The target was the IrrE N-terminal-like domain-containing protein from Peptococcus.

Target sequence: MYDAAAQQAISLARKLKNKYGDAESICIAKDIHILFTALSRGVTGLHVHTHRMHTIAIQKSLDPYLTRFILGHELGHYFMDKARNKLYIDPYISKNNYIERRADIFSAALILPEKIPEGFADYTSAQLARYYGVPTWTVDLIYKSYFF

Starting antibody Fv, with the heavy chain (HC) and light chain (LC) each numbered sequentially: VH: QVQLQQSDAELVKPGASVKISCKASGYNFIGRSMHWVKQKPEQGLEWIGYIAPRSGTTKYNEKFKGKATLTADKSSSTAYMQLNSLTSEDSAVYFCKMGLIGYWGQGTTLTVSS VL: DIVMTQSQKFMSTSLGNRVSVTCKASQNIDDDLAWFQQKPGQSPKTLIYSAGNRFSGVPDRFTGSGSGTDFTLTINNVQSEDLAEYFCQQYDSTVLTFGGGTKLEIK

In silico complex, binder last:
């Protein structure tokens, strides 16, 4: 059940990347406004749907790699947790944890290349995660057949 | 209110270059792409490309690669389109446009005449 | 590139009538379609996005319908200010393309 939802998020992210490009390009293609502004303490990003428009607000002055990951995370919510995509949520899994993990997997799949590049053959998942700016557990999950 | 103010009409000779400006106000300039569209008299609209002012990322219609160059100045909230090696086929009205479905500039008429 | 076809270049109608402008895509574009209105001597203005959603300030007599490849802009109770050219645009592809336009004349 968890593995199926993760694979659906990975597959959707790769389909969108193939069609539109990186996260910023997807926002442009879907007319999603990106707003860089001061947010409440501890908040790095959020998705707002007001006035029939979609806006992703991101905490200003963040590191570019973190900004990229947060943008992809909010796009995950847009595609998987909004009216356009009605993904089934397993009732035996915590909704909030499941939804947030799924958005992280989506973002990592947008950022990570589909196959590990030849030059990274000796890298650990932690080293790959640091290089691409994604959480290590997402690297482990997305490249599961390579590492496990 | 959202306003896109474009530079004045241009009359130029073949072979010259021109730079059309589009000054934005009333919205978050760096948070939206700026698109450029060509309209020839009595003809339809043709998409030229966009620029994302935050990153400087551009995408062009293949037909306009080498013809058009898109830039943006974040500090003045102004987008620019340069057209090179002008010919009579470049005579048209050129529009800037905020995003895919946003507001349009008033248009800049370019006439290329010998 | 995705070709957008508006088969009728000209349409003529009377005040108060209903008119429908059609647009056909060369491939499936889901609902990624917009309609624009351009009055003589003016810039285009957005009427419809996502095939059926009215843009801000657009009267409810303008409706959009369709999905996939066949799309329709319907103007109910045509008014004199509706004298304009109407264009469709797809944004399913990263290369945006427009229909050739339909000029509406009002008798």
């Amino acid at each position: 059940m968890y593995d199926a939802a993760a694979q659906q998020a990975i597959s959707l992210a790769r389909k969108l990347k193939n069609k539109y490009g990186d996260a910023e390009s997807i926002c442009i293609a879907k007319d999603i406004h990106i707003l860089f502004t001061a947010l409440s303490r501890g908040v790095t990003g959020l998705h707002v749907h007001t006035h029939r428009m979609h806006t992703i607000a991101i905490q200003k002055s963040l590191d570019p790699y973190l900004t990229r990951f947060i943008l992809g995370h909010e796009l995950g919510h847009y595609f998987m947790d909004k009216a356009r995509n009605k993904l089934y949520i397993d009732p035996y899994i915590s909704k909030n944890n499941y939804i947030e993990r799924r958005a992280d997997i989506f973002s990592a799949a947008l950022i990570l290349p589909e196959k590990i590049p030849e030059g990274f053959a000796d890298y650990t998942s932690a080293q790959l995660a640091r290089y691409y700016g994604v959480p290590t557990w997402t690297v482990d999950l997305i490249y599961k057949s390579y590492f496990f | 209110q959202v306003q896109l103010q474009q530079s004045d009409a241009e009359l130029v000779k073949p072979g010259a270059s021109v730079k059309i400006s589009c000054k934005a106000s009333g919205y978050n300039f760096i948070g939206r792409s700026m698109h450029w569209v060509k309209q020839k008299p009595e003809q339809g609209l043709e998409w030229i490309g966009y620029i994302a002012p935050r990153s400087g990322t551009t995408k062009y219609n293949e037909k306009f690669k080498g013809k058009a160059t898109l830039t943006a100045d974040k500090s003045s909230s102004t987008a620019y389109m340069q057209l090179n090696s002008l010919t009579s086929e470049d005579s048209a009205v050129y529009f800037c446009k905020m995003g895919l479905i946003g507001y349009w500039g008033q248009g800049t008429t370019l006439t290329v005449s010998s | 590139d995705i070709v957008m076809t508006q088969s009728q270049k000209f349409m003529s109608t009377s005040l108060g009538n209903r008119v429908s402008v059609t647009c056909k895509a060369s491939q499936n574009i889901d609902d990624d379609l917009a309609w624009f209105q351009q009055k003589p001597g003016q810039s285009p203005k957005t009427l419809i996005y996502s095939a059926g959603n009215r843009f801000s300030g657009v009267p409810d007599r303008f409706t959009g319908s369709g999905s996939g490849t066949d799309f329709t802009l319907t103007i109910n109770n045509v008014q004199s200010e509706d004298l304009a050219e109407y264009f469709c645009q797809q944004y399913d592809s990263t290369v945006l393309t427009f229909g050739g336009g339909t000029k509406l004349e009002i008798k």

All structures and binding outcomes here were predicted computationally, and none was measured.

## Candidate 1

HC G31W/S55Y with LC D32W was computed to be unfavorable against the starting Fv, the first parent sequence. There, HC G31 formed a backbone-to-backbone hydrogen bond with target I34, HC S55 hydrogen-bonded to target E24, and LC D32 made a salt bridge with target K30. The candidate could not be placed reliably on the target. Three aromatics may have crowded these polar contacts, and tryptophan cannot replace aspartate's charge.

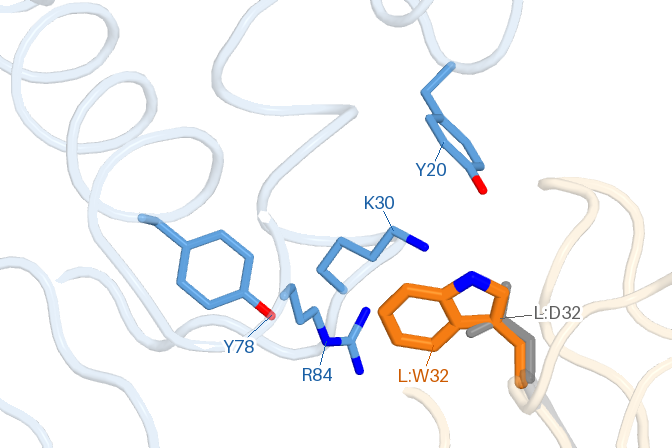
LC D32W overlaid on the parent pose near target Y20, K30, Y78 and R84, with the old side chain gray, the new one orange and target residues blue. In every panel, a dashed line is a polar contact in that particular model; only those that persist from model to model count as bonds in the text.

## Candidate 2

The pair LC Y49F/Y91K was computed to be unfavorable. Framework residue LC Y49 had only grazed target R52, as LC Y91 had target A29, yet the candidate had no dependable binding geometry. Such marginal contacts did not explain the loss.

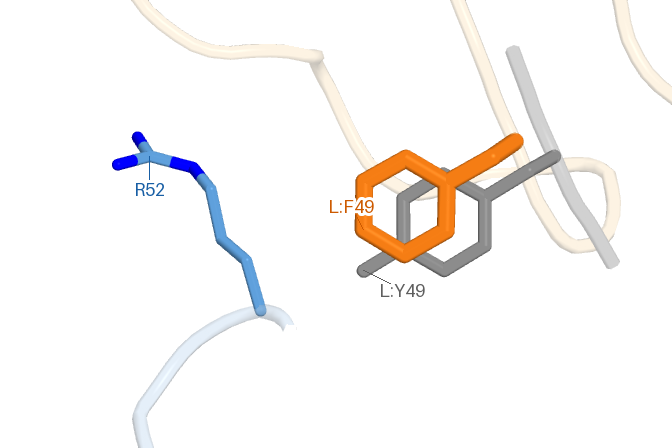
LC Y49F beside target R52.

## Candidate 3

For HC N28L/H35I/I101H, the computed effect was unfavorable. In the parent sequence, HC N28 rested against target L35, HC I101 lay against target D31, and HC H35 just reached target I28. With three mutations and an uncertain new pose, none could be singled out.

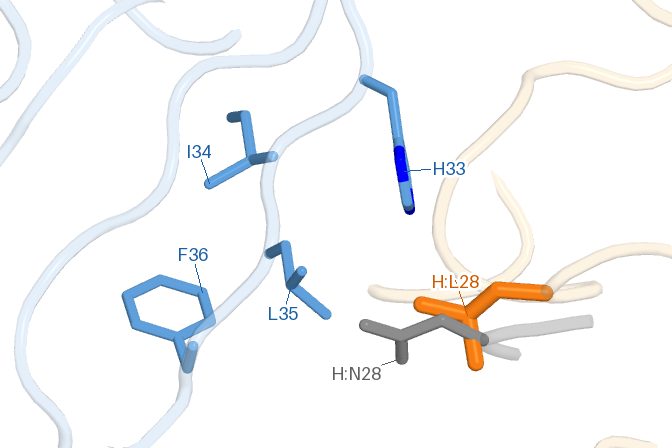
HC N28L near target H33, I34, L35 and F36.

## Candidate 4

Combining HC Y50L/L100G with LC Y91L was computed to be unfavorable. HC Y50 had packed against target I28, while HC L100 contacted target A29 and D31, and LC Y91 skimmed that same A29. No trustworthy complex emerged. All three side chains shrank, which plausibly removed packing around the end of the target helix.

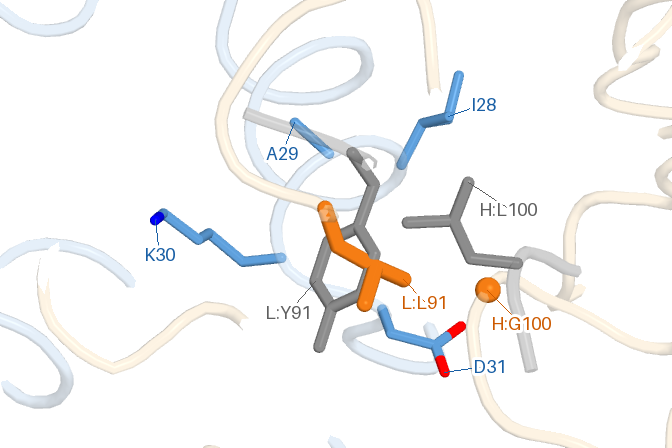
HC L100G and LC Y91L with target I28, A29, K30 and D31.

## Candidate 5

The single mutation HC I101L was computed to be favorable and entered the parent sequence. This CDR-H3 position sat against target D31 both before and after. Leucine branches farther from the backbone than isoleucine and may have fitted more comfortably, although the contacts did not reveal why it helped.

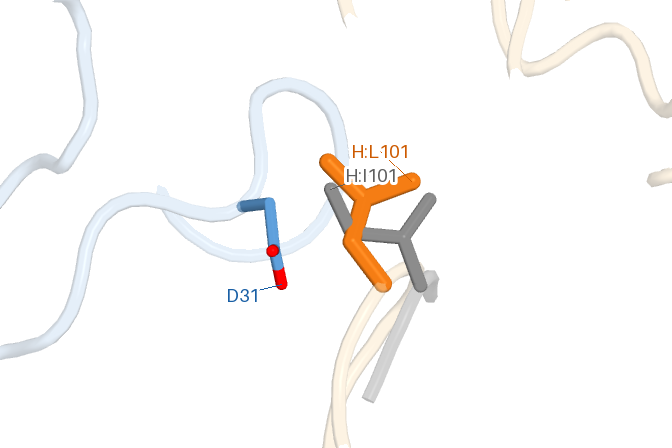
HC I101L beside target D31.

## Candidate 6

LC Y49F/Y91K, repeated on the new parent sequence, was computed to be strongly unfavorable. In this parent, LC Y49 lay against target R52 and hydrogen-bonded to the backbone of target H51, while LC Y91 still brushed target A29. The candidate's placement was unresolved. Phenylalanine lacks the bonding hydroxyl, but a lysine charge near target A29 could equally have been responsible.

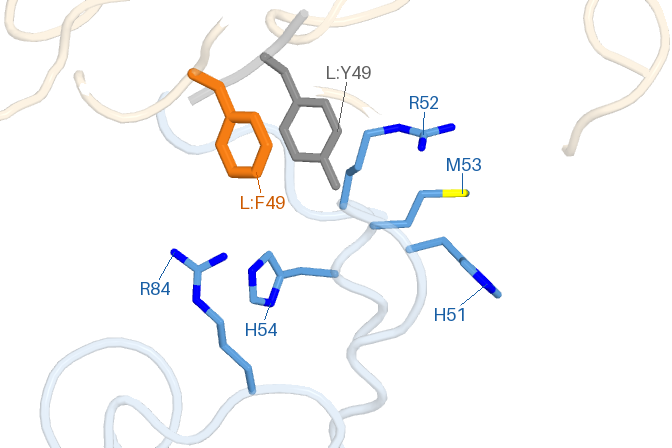
LC Y49F among target H51, R52, M53, H54 and R84.

## Candidate 7

HC H35F/G99Y/L100Y was computed to be highly unfavorable. HC H35 and G99 had made glancing contacts with target I28 and D31, respectively, and the HC L100 backbone had hydrogen-bonded to target D31. The candidate found no convincing pose, perhaps because three large rings could not fit in and around the short CDR-H3 loop.

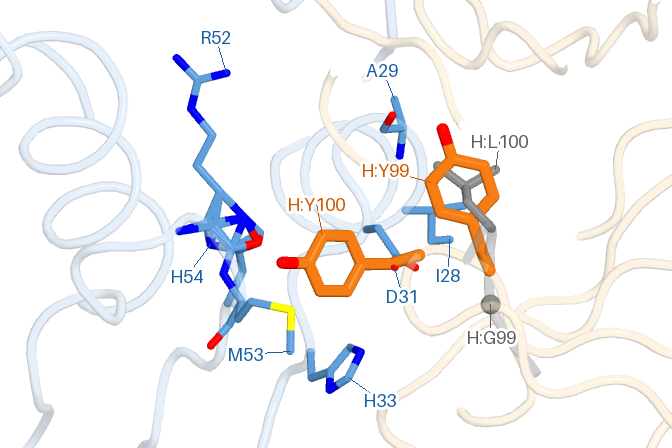
HC G99Y/L100Y overlaid on the parent pose, with target I28, A29, D31, H33, R52, M53 and H54.

## Candidate 8

A strongly unfavorable result was computed for HC S33N/L101V. HC S33 had nestled against target I28, and HC L101 against target D31, but their replacements could not be located with confidence. Asparagine may have been too large for the first site, or valine too short for the second.

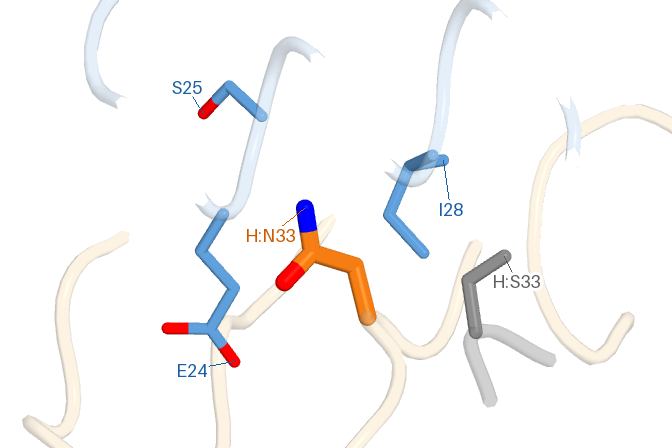
HC S33N near target E24, S25 and I28.

## Candidate 9

HC G31M with LC S50Q was computed to be unfavorable, and its pose was uncertain. LC S50 had no consistent target partner, whereas HC G31 bonded to the backbone of target strand residue I34. That made the glycine replacement the likelier cause, though it was not isolated here.

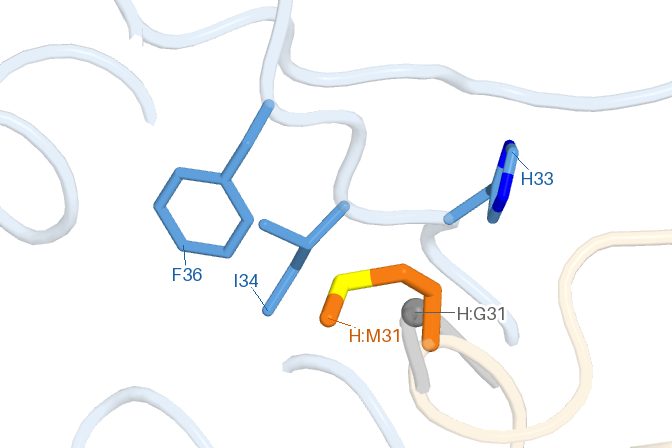
HC G31M beside target H33, I34 and F36.

## Candidate 10

On its own, HC G31F was computed to be very unfavorable. Replacing this one CDR-H1 residue was enough to leave the complex poorly defined. Glycine's small size and backbone freedom probably let the loop approach target I34 closely enough to hydrogen-bond.

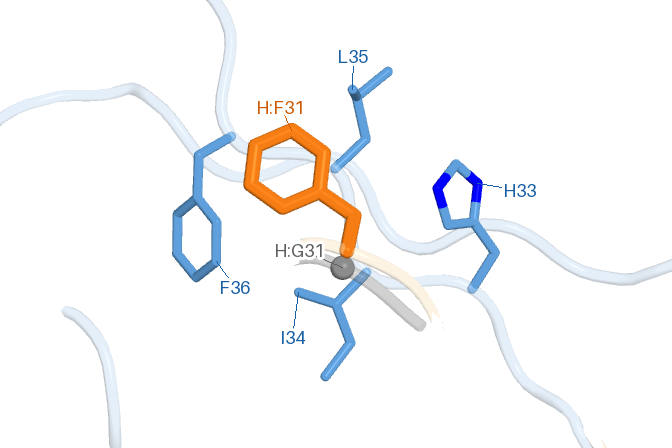
HC G31F beside target H33, I34, L35 and F36.

## Candidate 11

HC L100N with LC Y49M was computed to be favorable, and both mutations were carried forward. HC N100 kept leucine's contacts with target D31 and exchanged packing against target A29 for hydrogen bonds to the target I28 and A29 backbone. An amide suits the exposed carbonyls at a helix end.

LC M49 stayed against target R52 without the bond to target H51, suggesting that bond was dispensable. Elsewhere, the HC L101 backbone gained a hydrogen bond to target D31, while HC R32 lost its salt bridge to that residue. Neither mutation could be credited alone.

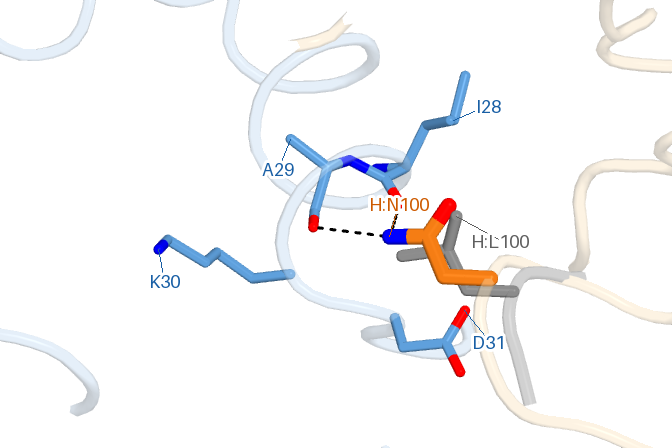
HC L100N with target I28, A29, K30 and D31.

## Candidate 12

HC G31S/R32E was computed to be markedly unfavorable. In the parent sequence, HC G31 bonded to target I34, and HC R32 leaned on target H33 and M53. The new contacts could not be assigned. Even serine may have disturbed the glycine site, and glutamate may have been repelled by target D31.

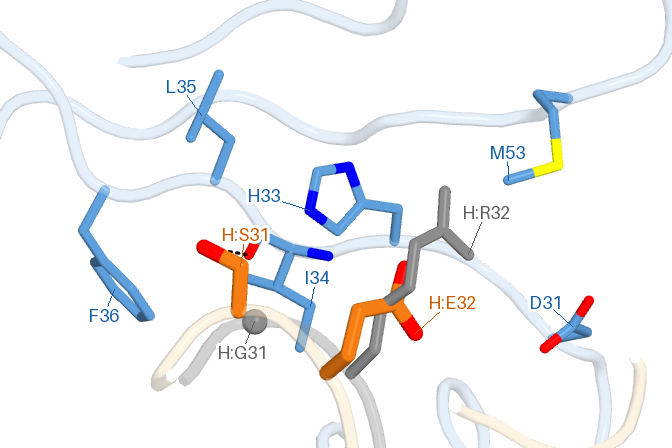
HC G31S/R32E near target D31, H33, I34, L35, F36 and M53.

## Candidate 13

The computed outcome of HC G31V/L101F was strongly unfavorable. The replaced residues had used their backbones to bond to target I34 and D31, respectively, and no reliable pose remained. Given the earlier glycine replacements, the conformationally restricted valine was the main suspect.

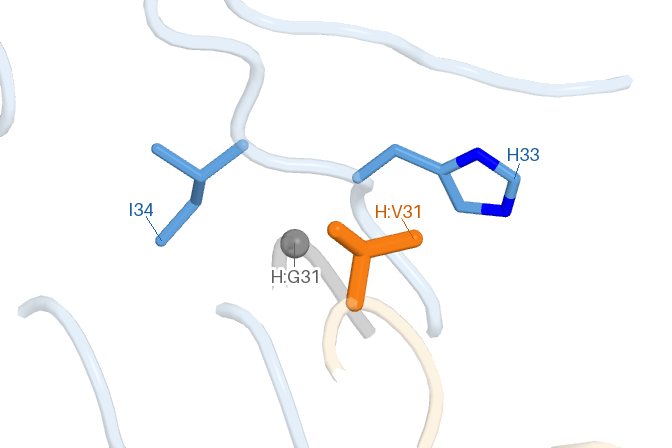
HC G31V beside target H33 and I34.

## Candidate 14

HC G31V/N100L/L101F was also computed to be strongly unfavorable, with no settled binding mode. Leucine could not supply the side-chain hydrogen bonds that HC N100 made to target I28 and A29. However, the other two mutations had already fared badly without it, so its own effect was unclear.

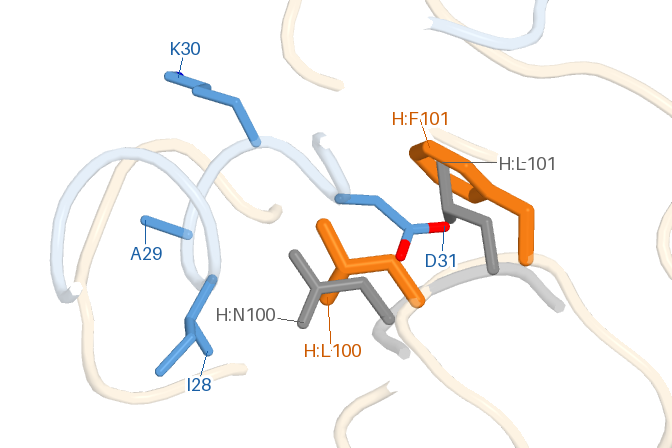
HC N100L/L101F with target I28, A29, K30 and D31.

## Candidate 15

Together, HC T57K and LC T94P were computed to be favorable and joined the parent sequence. In CDR-H2, HC T57 had scarcely reached target E24. The longer, positive lysine formed salt bridges with target D22 and E24 and a hydrogen bond to target S25, a natural match for this acidic patch.

LC P94 kept threonine's contact with target Y20 and may have stiffened CDR-L3, while HC N28 gained a hydrogen bond to target H33. The two mutations were not tested separately.

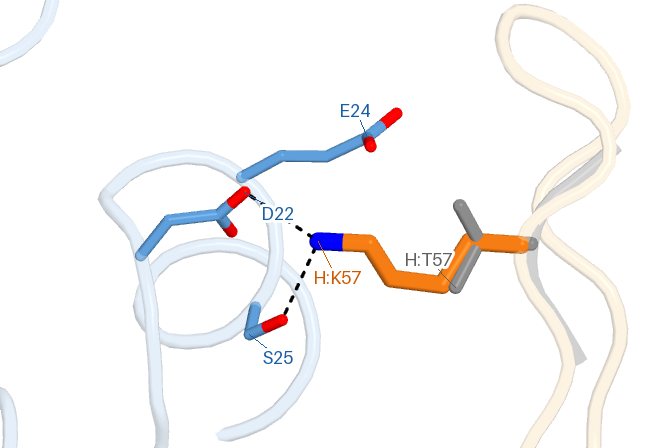
HC T57K near target D22, E24 and S25.

## Candidate 16

HC N28D/N100L/L101F was computed to be favorable and became the parent sequence. HC D28 kept the hydrogen bond to target H33 and added packing against it; a carboxylate is a good acceptor for histidine. HC L100 gave up the bonds to target I28 and A29, and HC F101 lost the backbone bond to target D31, though both still lay against that aspartate.

These contacts did not fully explain the gain. The same CDR-H3 pair had appeared in candidate 14, further implicating HC G31V there, although the backgrounds differed.

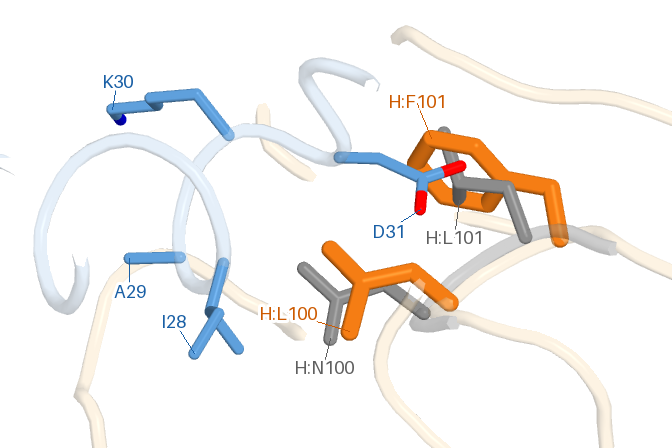
HC N100L/L101F beside target I28, A29, K30 and D31.

## Candidate 17

HC D28L/Y50F with LC S93A was computed to be strongly unfavorable. HC L28 lost the contacts with target H33 and merely brushed target L35. HC F50 still met target I28, LC A93 lost serine's faint contact with target Y20, and HC F101 gained a backbone bond to target D31. Losing the histidine's polar partner was a plausible cause, consistent with candidate 3, but neither candidate isolated it.

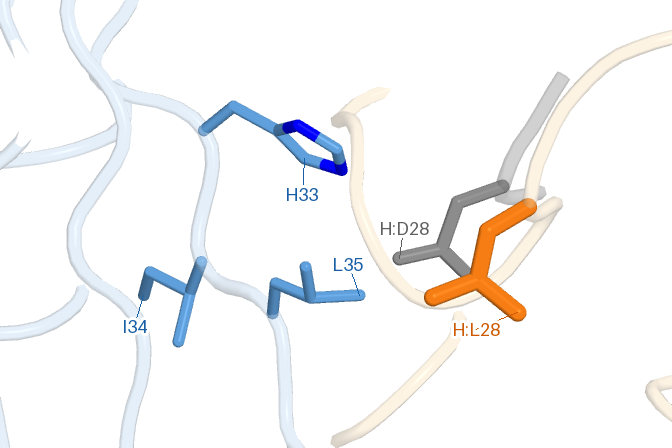
HC D28L near target H33, I34 and L35.

## What the predictions favored

The best design was candidate 16, computed to be far more favorable than the start. It carried HC N28D/T57K/I101F and LC Y49M/T94P, and its interface was predicted with confidence.

Final sequence: VH: QVQLQQSDAELVKPGASVKISCKASGYDFIGRSMHWVKQKPEQGLEWIGYIAPRSGKTKYNEKFKGKATLTADKSSSTAYMQLNSLTSEDSAVYFCKMGLFGYWGQGTTLTVSS VL: DIVMTQSQKFMSTSLGNRVSVTCKASQNIDDDLAWFQQKPGQSPKTLIMSAGNRFSGVPDRFTGSGSGTDFTLTINNVQSEDLAEYFCQQYDSPVLTFGGGTKLEIK

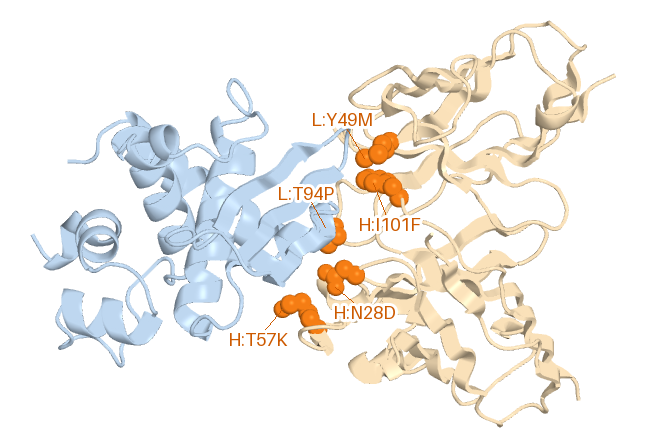
The final complex, with the target pale blue, the binder pale orange and side chains that differ from the start as orange spheres.

Along the target strand, the predictions favored glycine at HC 31 for backbone pairing with target I34, and a small polar acceptor at HC 28 facing target H33. They also favored complementary charges: HC R54 and K57 opposite target E24 and D22, and LC D32 and D92 opposite target K30 and K19.

Packing came from small HC S33 and aromatic HC Y50 at target I28, LC M49 at target R52, and LC P94 at target Y20. Near target D31, favored designs had leucine or asparagine at HC 100, with its backbone hydrogen bond intact, and leucine or phenylalanine at HC 101.

The predictions argued most clearly against replacing HC G31. On the weaker evidence of combined mutations, they also disfavored leucine at HC 28, glutamate at HC 32, lysine at LC 91 and several added aromatics at once.